Interviewer: What surface does this nanobody cover on its target, GTP cyclohydrolase 1 from Actinomycetota?

Designer: It spans the N-terminal stretch, an extended loop and neighboring helices bearing both acidic and basic side chains. All structures and outcomes here are computed, not measured.

Interviewer: Numbering runs sequentially along each chain, without an antibody scheme.

Target: MTSTATLHAVEDDPVDRARAMSAVADLLIALGYDVADEHLADTPRRVVDALIDMTTSHPFVMTTFPNDERYDQPVVVRGIRFTSLCEHHLLPFRGEVDVAYLPGTRLVGLSKLARVVERHARRLQVQERMTVQIADDLEEALDPRGVAVVVRAEHLCMSIRGVRTPGAETRTAAVRGAFQNDPELRFALRTETSGRMP

Starting nanobody: QVQLVESGGGLVQAGGSLRLSCAASGYTFSNYSMGWFRQAPGKEREGVAAMDDLSRYRLYADSVKGRFTISRDKGKNTVYLQMDSLKPEDTATYYCAARRPLLDTTNFKHWGQGTQVTVSS

Here is the predicted structure of the unmutated complex.
């Protein structure tokens, strides 16, 4: 008893680009700039294009396949690069995400893990929320025995605020199911990139 | 507990228009992708339209493309389906559905009770 219909993406852009460009031009004028200046004339369009790019992720299908071989060890993908936009200042934060899951009945193509990260990164964000959202999506999509997500990022708003250490790294994690309840699984997650062999 | 309630169905002549509404409660509206599905008697339920939680992507079945428009009002926790140029083939019970942010037409978890749309020739 499953929904059998397939929906197809339509090339439809609901963003009001003209309004967005006008708003940026108005912001520049309010800040005292002359938007007719040759150096600034195209700036509203460029800002809008950049903001749309940073807040757009393309739809994808979360393709999974059966765990017929009953693989029962953590699947870990580290170093998934991302850039996101801090919703407090509209300044970027960027870094890497490590994702792990303990398979239940389904496995996922590894590129899809990166797409889940990209979907949550390419929007206005808070790092803590992004971390939780990735874990929630993986949990729902894979029905795994456990999920772990770690995000490490540098925030430009912290780097440029004057009172903070430039280059500081913010680390957040979300740990679910078996990873929450089993210290050995959490330890394996932290040590799997060290090159240790069983 | 997520609750979805559809309204706006009814009887309409071919070529006419209806707007369906889906009021949502018990969840943060901005965290869900939303969809409309329909089921005619004796047929399997099929997807009609969907939109992501940021309202940046809208998806439609080929049979309704250009005639139906999905939209939402986040302030009212309501999603809409505007149905124009209705055909007798659009006769069905229409359901509102929700899922977490991944935009996938096959894994909607929360469903309304449905509203009937009947299009007469």
């Amino acid at each position: 008893m499953t929904s059998t219909a397939t929906l197809h993406a339509v090339e439809d852009d609901p963003v009001d680009r003209a309004r967005a460009m006008s708003a940026v031009a108005d912001l520049l004028i309010a800040l005292g700039y002359d938007v007719a200046d040759e150096h600034l004339a195209d700036t509203p369009r460029r800002v809008v294009d950049a903001l749309i790019d940073m807040t757009t992720s393309h739809p994808f299908v979360m393709t999974t396949f059966p765990n017929d071989e009953r693989y029962d060890q953590p699947v870990v993908v580290r170093g998934i690069r991302f850039t996101s936009l801090c919703e407090h200042h509209l300044l970027p934060f960027r870094g890497e995400v490590d994702v792990a899951y303990l398979p239940g009945t389904r496995l996922v193509g590894l590129s899809k893990l990166a797409r889940v990260v990209e979907r949550h990164a390419r929007r206005l964000q808070v790092q803590e929320r992004m971390t939780v959202q990735i874990a929630d999506d993986l949990e729902e999509a894979l029905d795994p025995r456990g999920v772990a997500v770690v995000v490490r990022a540098e925030h430009l708003c912290m780097s440029i605020r004057g009172v903070r250490t430039p280059g500081a790294e913010t680390r957040t994690a979300a740990v679910r199911g078996a990873f929450q309840n089993d210290p050995e699984l959490r330890f394996a997650l932290r040590t799997e990139t060290s090159g240790r062999m069983p | 507990q997520v609750q979805l309630v559809e309204s706006g169905g009814g009887l309409v002549q071919a070529g006419g228009s209806l707007r369906l509404s889906c009021a949502a409660s018990g969840y943060t509206f901005s965290n869900y992708s939303m969809g409309w599905f329909r089921q005619a008697p004796g047929k399997e339920r099929e997807g009609v339209a969907a939109m992501d939680d940021l309202s940046r992507y809208r998806l439609y079945a080929d049979s309704v493309k250009g005639r139906f428009t999905i939209s939402r009002d986040k302030g009212k926790n309501t999603v809409y389906l505007q149905m124009d140029s209705l055909k007798p083939e659009d006769t069905a019970t229409y359901y509102c559905a929700a899922r977490r942010p991944l935009l996938d037409t096959t894994n909607f978890k929360h469903w309304g009770q449905g509203t009937q749309v009947t299009v007469s020739s």

Each variant is compared with the template, the best design so far. What does R56Q+Y57N do in CDR2?

Designer: Binder Arg56 hydrogen-bonds to target Thr55 and Thr56, while Tyr57 lies along target Ser57 through Pro59. Predicted binding is reduced. No reliable pose emerges, but the smaller amides may lack the necessary reach and surface.

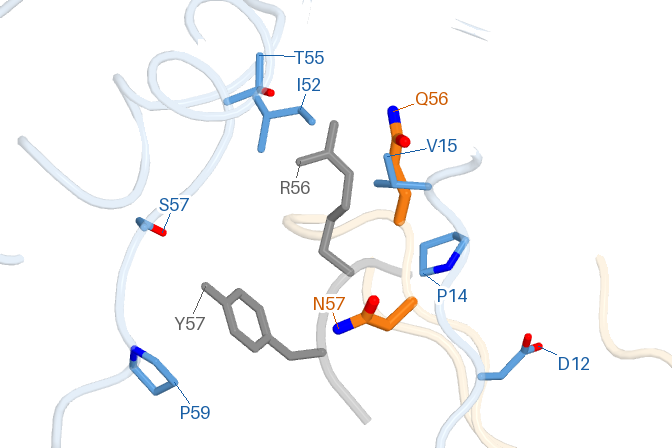
R56Q+Y57N near target Thr55, Ser57 and Pro59, with old side chains gray, new ones orange and target residues blue. Dashes in these pictures mark polar contacts in a single prediction; a bond that most other predictions lack is treated as absent in the text.

Interviewer: And L54F+S55T+R58F+L103R?

Designer: Binder Leu54 and Ser55 only graze the target, Arg58 pairs with target Asp12, and Leu103 rests on target Pro59. This variant is expected to be a much weaker binder. Its placement is uncertain, so the missing salt bridge is just one suspect.

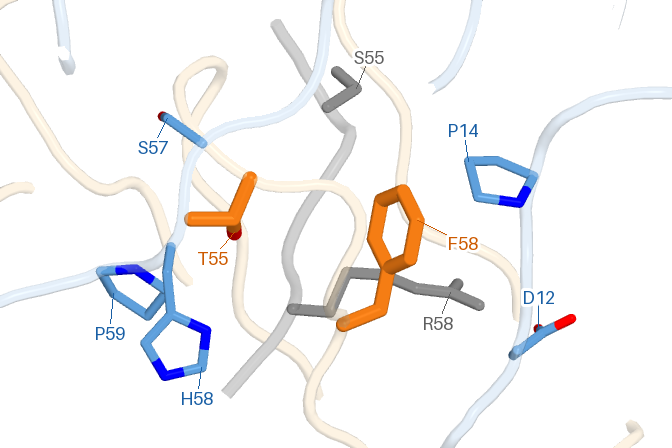
R58F and S55T near target Asp12, Pro14 and Ser57.

Interviewer: What about R58N+L59W?

Designer: This removes the same salt bridge, along with binder Leu59, which sits against target Leu7 through Ala9. It is predicted to destabilize the complex. Without a trustworthy pose, I can only suggest lost charge or crowding by tryptophan.

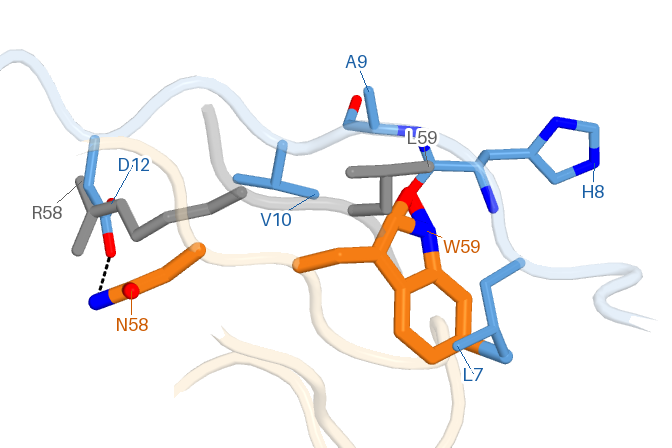
R58N+L59W beside target Leu7 through Val10 and Asp12.

Interviewer: How does R99S+L103G fare in CDR3?

Designer: Binder Arg99 has no lasting contact, and Leu103 leans on target Pro59. The pair is expected to enhance affinity and enters the template. Both new residues hardly touch the target, but the pose shifts: binder Asn31 reaches target Arg119 and Arg123, while binder Asp53 loses its salt bridges to them. Shedding bulk may let the nanobody settle differently.

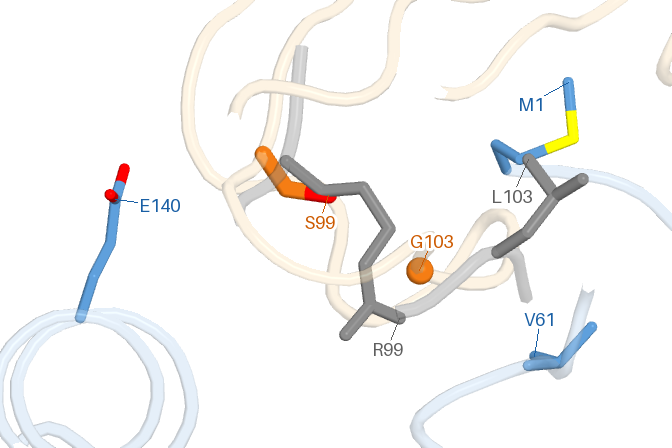
R99S+L103G near target Val61 and Glu140, with the old binder laid onto the new pose.

Interviewer: What happens with Y32K+D104N?

Designer: Binder Tyr32 now hydrogen-bonds to target Glu140, and Asp104 skims target Thr2, Val61 and Thr63. Predicted binding is improved, so both carry forward. Asn104 settles against Thr2 and Val61, perhaps more easily without a charge. Lys32 merely brushes target Arg119, so its contacts explain little.

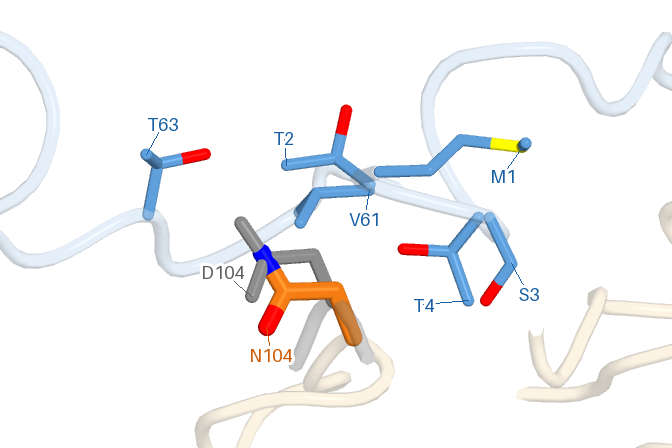
D104N near target Thr2, Val61 and Thr63.

Interviewer: And P101L alone?

Designer: Binder Pro101 contacts target Met62, Asp137 and Ala141. The mutation is predicted to stabilize the complex and joins the template. Leucine keeps the first two partners and reaches target Val116 and Arg119, while binder Leu102 gains target Pro59. A longer, flexible hydrophobic side chain probably fills this space better.

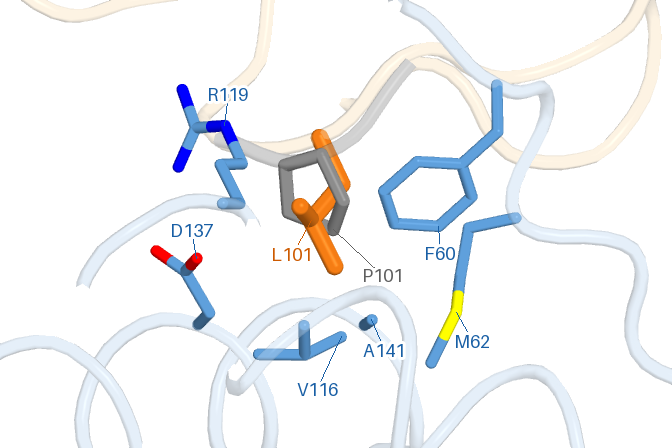
P101L among target Met62, Val116, Arg119 and Asp137.

Interviewer: What follows from L54R+N107Q?

Designer: Binder Leu54 lies against target Arg119, and Asn107 hydrogen-bonds to the backbone of target Met62. The pair is expected to reduce affinity sharply. Gln107 preserves that bond. Arg54 adds one to target His120 but sits close to target Arg123, so repulsion is plausible.

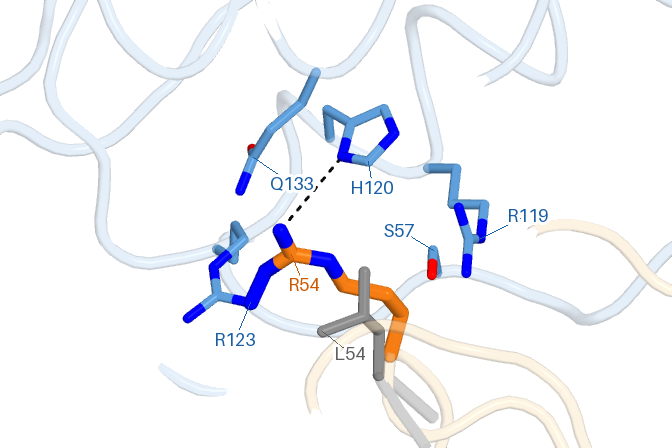
L54R near target Arg119, His120 and Arg123.

Interviewer: What about Y57F+R100V?

Designer: Binder Tyr57 contacts target Val10, Glu11, His58 and Pro59. Binder Arg100 lies across target Asp136, Asp137 and Glu140, forming a salt bridge with Asp137. Predicted binding is greatly reduced. Phe57 moves toward target Thr56 and Ser57, and Val100 cannot make the salt bridge. Leaving that acidic patch unpaired may be costly, though either mutation could contribute.

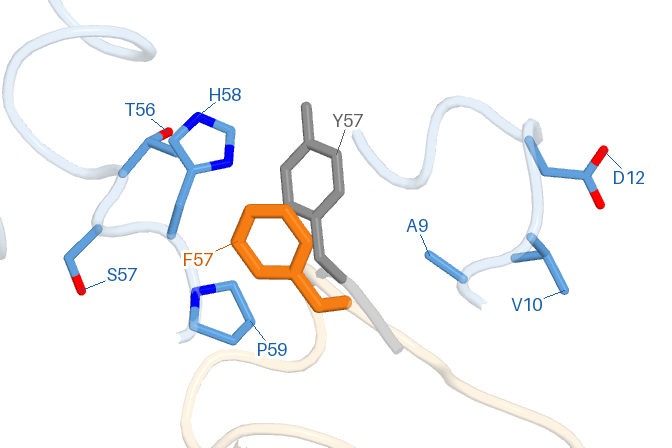
Y57F near target Val10 and Thr56 through Pro59.

Interviewer: And L54I+L59K+S99R+R100V?

Designer: Binder Leu54 touches target Arg119, and Leu59 touches target Leu7, Ala9 and Pro59. Binder Ser99 grazes the acidic patch that Arg100 occupies. The combination is predicted to be very harmful and yields no dependable pose. An arginine one position earlier apparently cannot compensate, and Lys59 may put charge against a nonpolar surface.

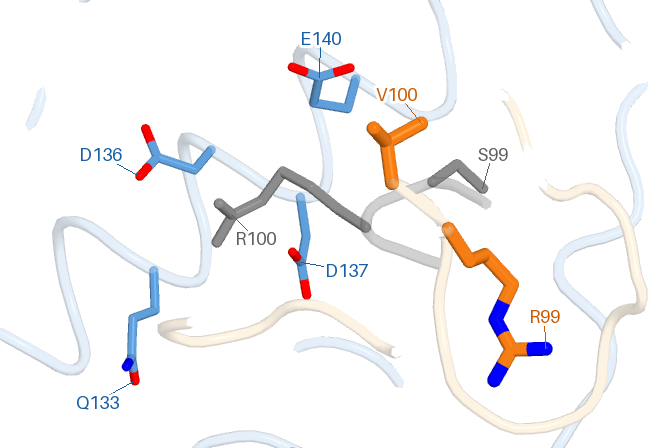
S99R and R100V near target Asp136, Asp137 and Glu140.

Interviewer: How does R100N+L101Y compare?

Designer: Binder Arg100 holds its salt bridge, and Leu101 nestles among target Met62, Val116, Arg119 and Asp137. A much weaker binder is expected. Asn100 hydrogen-bonds to target Glu140 and Tyr101 to Asp137, but Tyr101 loses Val116 and Arg119. Neutral hydrogen bonds seem a poor exchange for the charge pairing and leucine's fit.

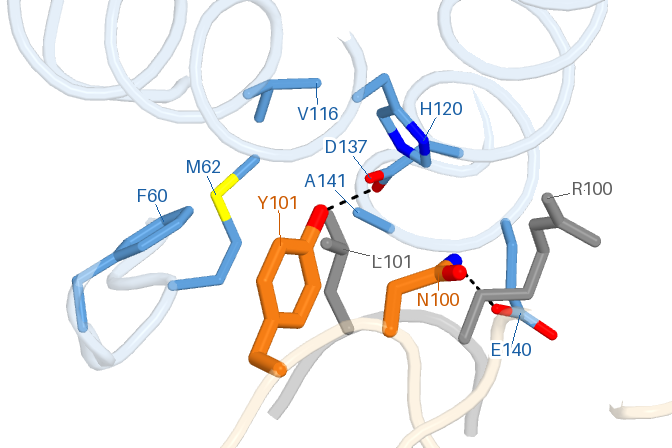
R100N+L101Y near target Met62, Val116, Asp137 and Glu140.

Interviewer: What does R100E+K109N do?

Designer: Both original binder residues engage the acidic patch, with Lys109 hydrogen-bonding to the backbone of target Glu140. The pair is predicted to destabilize the complex severely. The pose shifts, Glu100 loses steady contact and Asn109 scarcely reaches Glu140. The target's carboxylates probably repel the glutamate.

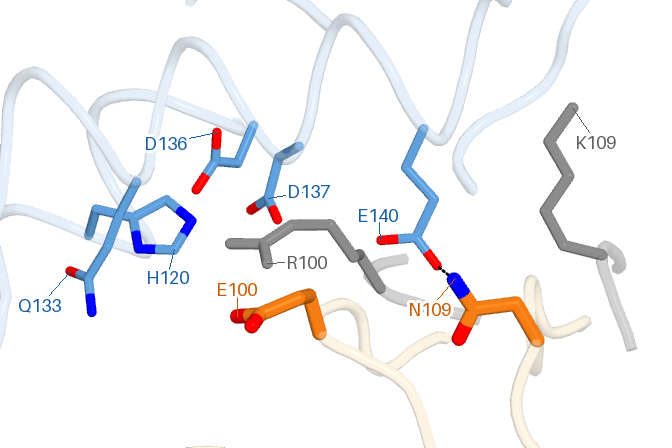
R100E+K109N near target Asp136, Asp137 and Glu140.

Interviewer: And L102I+N104D+T105D+N107I?

Designer: Binder Leu102 contacts target Pro59 and Phe60, and both it and Asn107 bond to the backbone of target Met62. Binder Asn104 and Thr105 lie by the target's N-terminus. The set is predicted to be helpful and becomes the template. Ile102 keeps its backbone bond and meets target Val61, Ile107 covers target Met62 and Ala141, and Asp105 hydrogen-bonds to target Thr2. Added hydrophobic contact may help, but no mutation is isolated. Asp104 returns with little contact, so asparagine there seems dispensable.

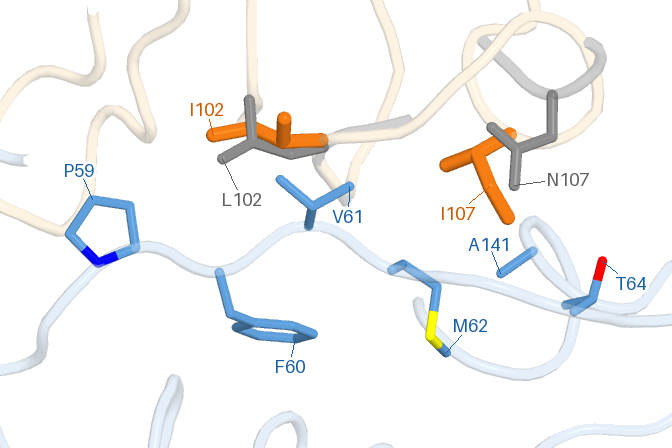
L102I and N107I near target Val61, Met62 and Ala141.

Interviewer: What about K32Y+L54R?

Designer: Binder Lys32 just brushes target Arg119, while Leu54 rests on target Arg119 and Arg123. This is expected to reduce affinity. Tyr32 regains its hydrogen bond to target Glu140, but Arg54 approaches both arginines. Repulsion would fit both variants carrying L54R.

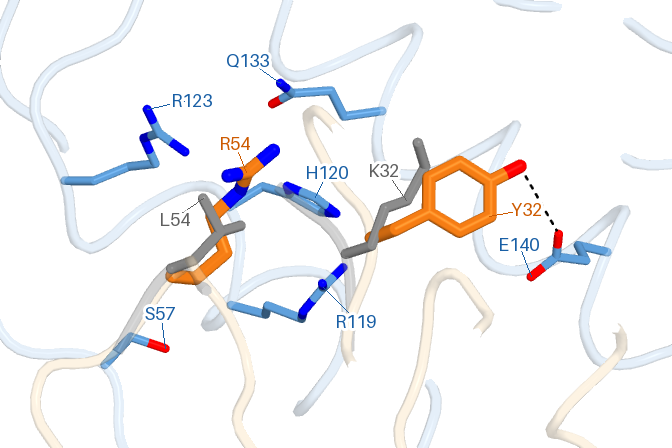
K32Y+L54R near target Arg119, Arg123 and Glu140.

Interviewer: And D105I+K109Y?

Designer: Binder Asp105 hydrogen-bonds to target Thr2, and Lys109 to the backbone of target Glu140. Predicted binding is reduced. Ile105 still touches Thr2, but Tyr109 has no persistent partner. Losing both hydrogen bonds, and a positive charge beside the acidic patch, may account for it.

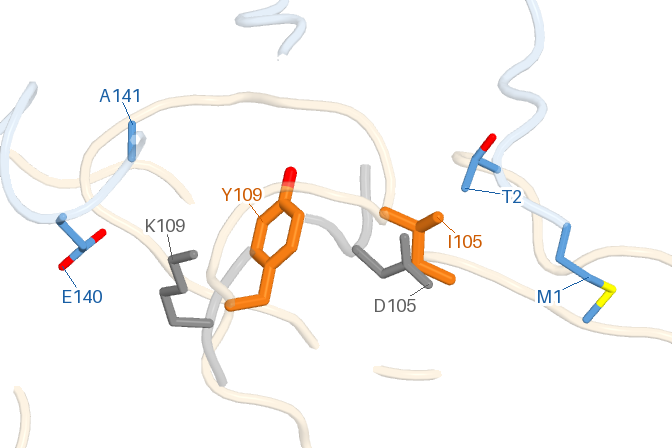
D105I+K109Y near target Thr2, Glu140 and Ala141.

Interviewer: What does A50F do?

Designer: Binder Ala50, in CDR2, has no consistent target contact. Predicted binding is essentially unchanged, and the template keeps alanine. Phe50 reaches target Thr4 and Leu7, so there seems to be room, but the extra contact brings no clear benefit.

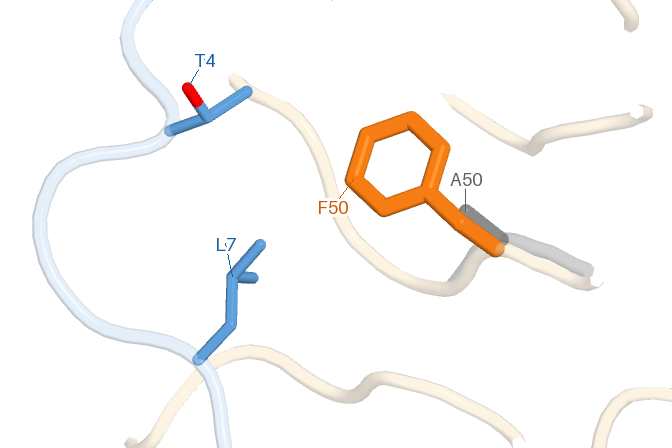
A50F beside target Thr4 and Leu7.

Interviewer: Which design is best overall?

Designer: The one carrying Y32K+R99S+P101L+L102I+L103G+T105D+N107I. It is expected to be a far stronger binder than the start, and its interface is modelled with confidence.

Final nanobody: QVQLVESGGGLVQAGGSLRLSCAASGYTFSNKSMGWFRQAPGKEREGVAAMDDLSRYRLYADSVKGRFTISRDKGKNTVYLQMDSLKPEDTATYYCAASRLIGDDTIFKHWGQGTQVTVSS

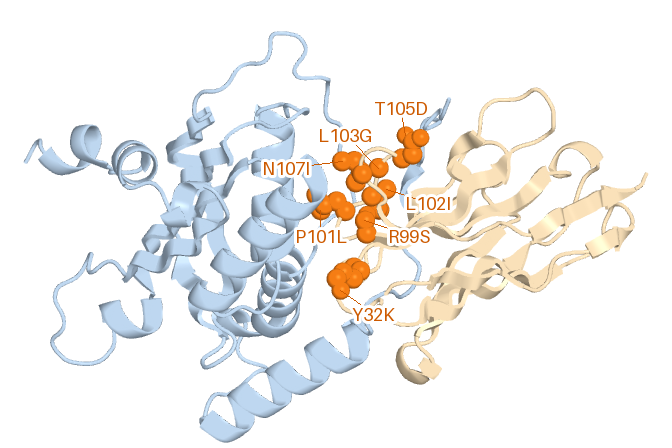
The final complex, target pale blue and binder pale orange, with side chains that differ from the start as orange spheres.

Interviewer: So what does this target want from a binder?

Designer: The predictions favor positive side chains at binder positions 100 and 109, facing the target's acidic patch from Asp136 to Glu140. They favor aliphatic residues at 101, 102 and 107 around target Val61 and Met62, with leucine at 101 best supported because it is tested alone. Small residues suit 99 and 103, and Asp105 offers a hydrogen bond to target Thr2.

In CDR2, they favor keeping Arg56 and Arg58 by target Glu11 and Asp12, Tyr57 and Leu59 against the target's N-terminal strand and Pro59, and Asp52 and Leu54 at target Arg119. Most of this evidence comes from combined mutations, but it argues against arginine at 54, beside the target's own arginines, and against a neutral or acidic replacement for Arg100.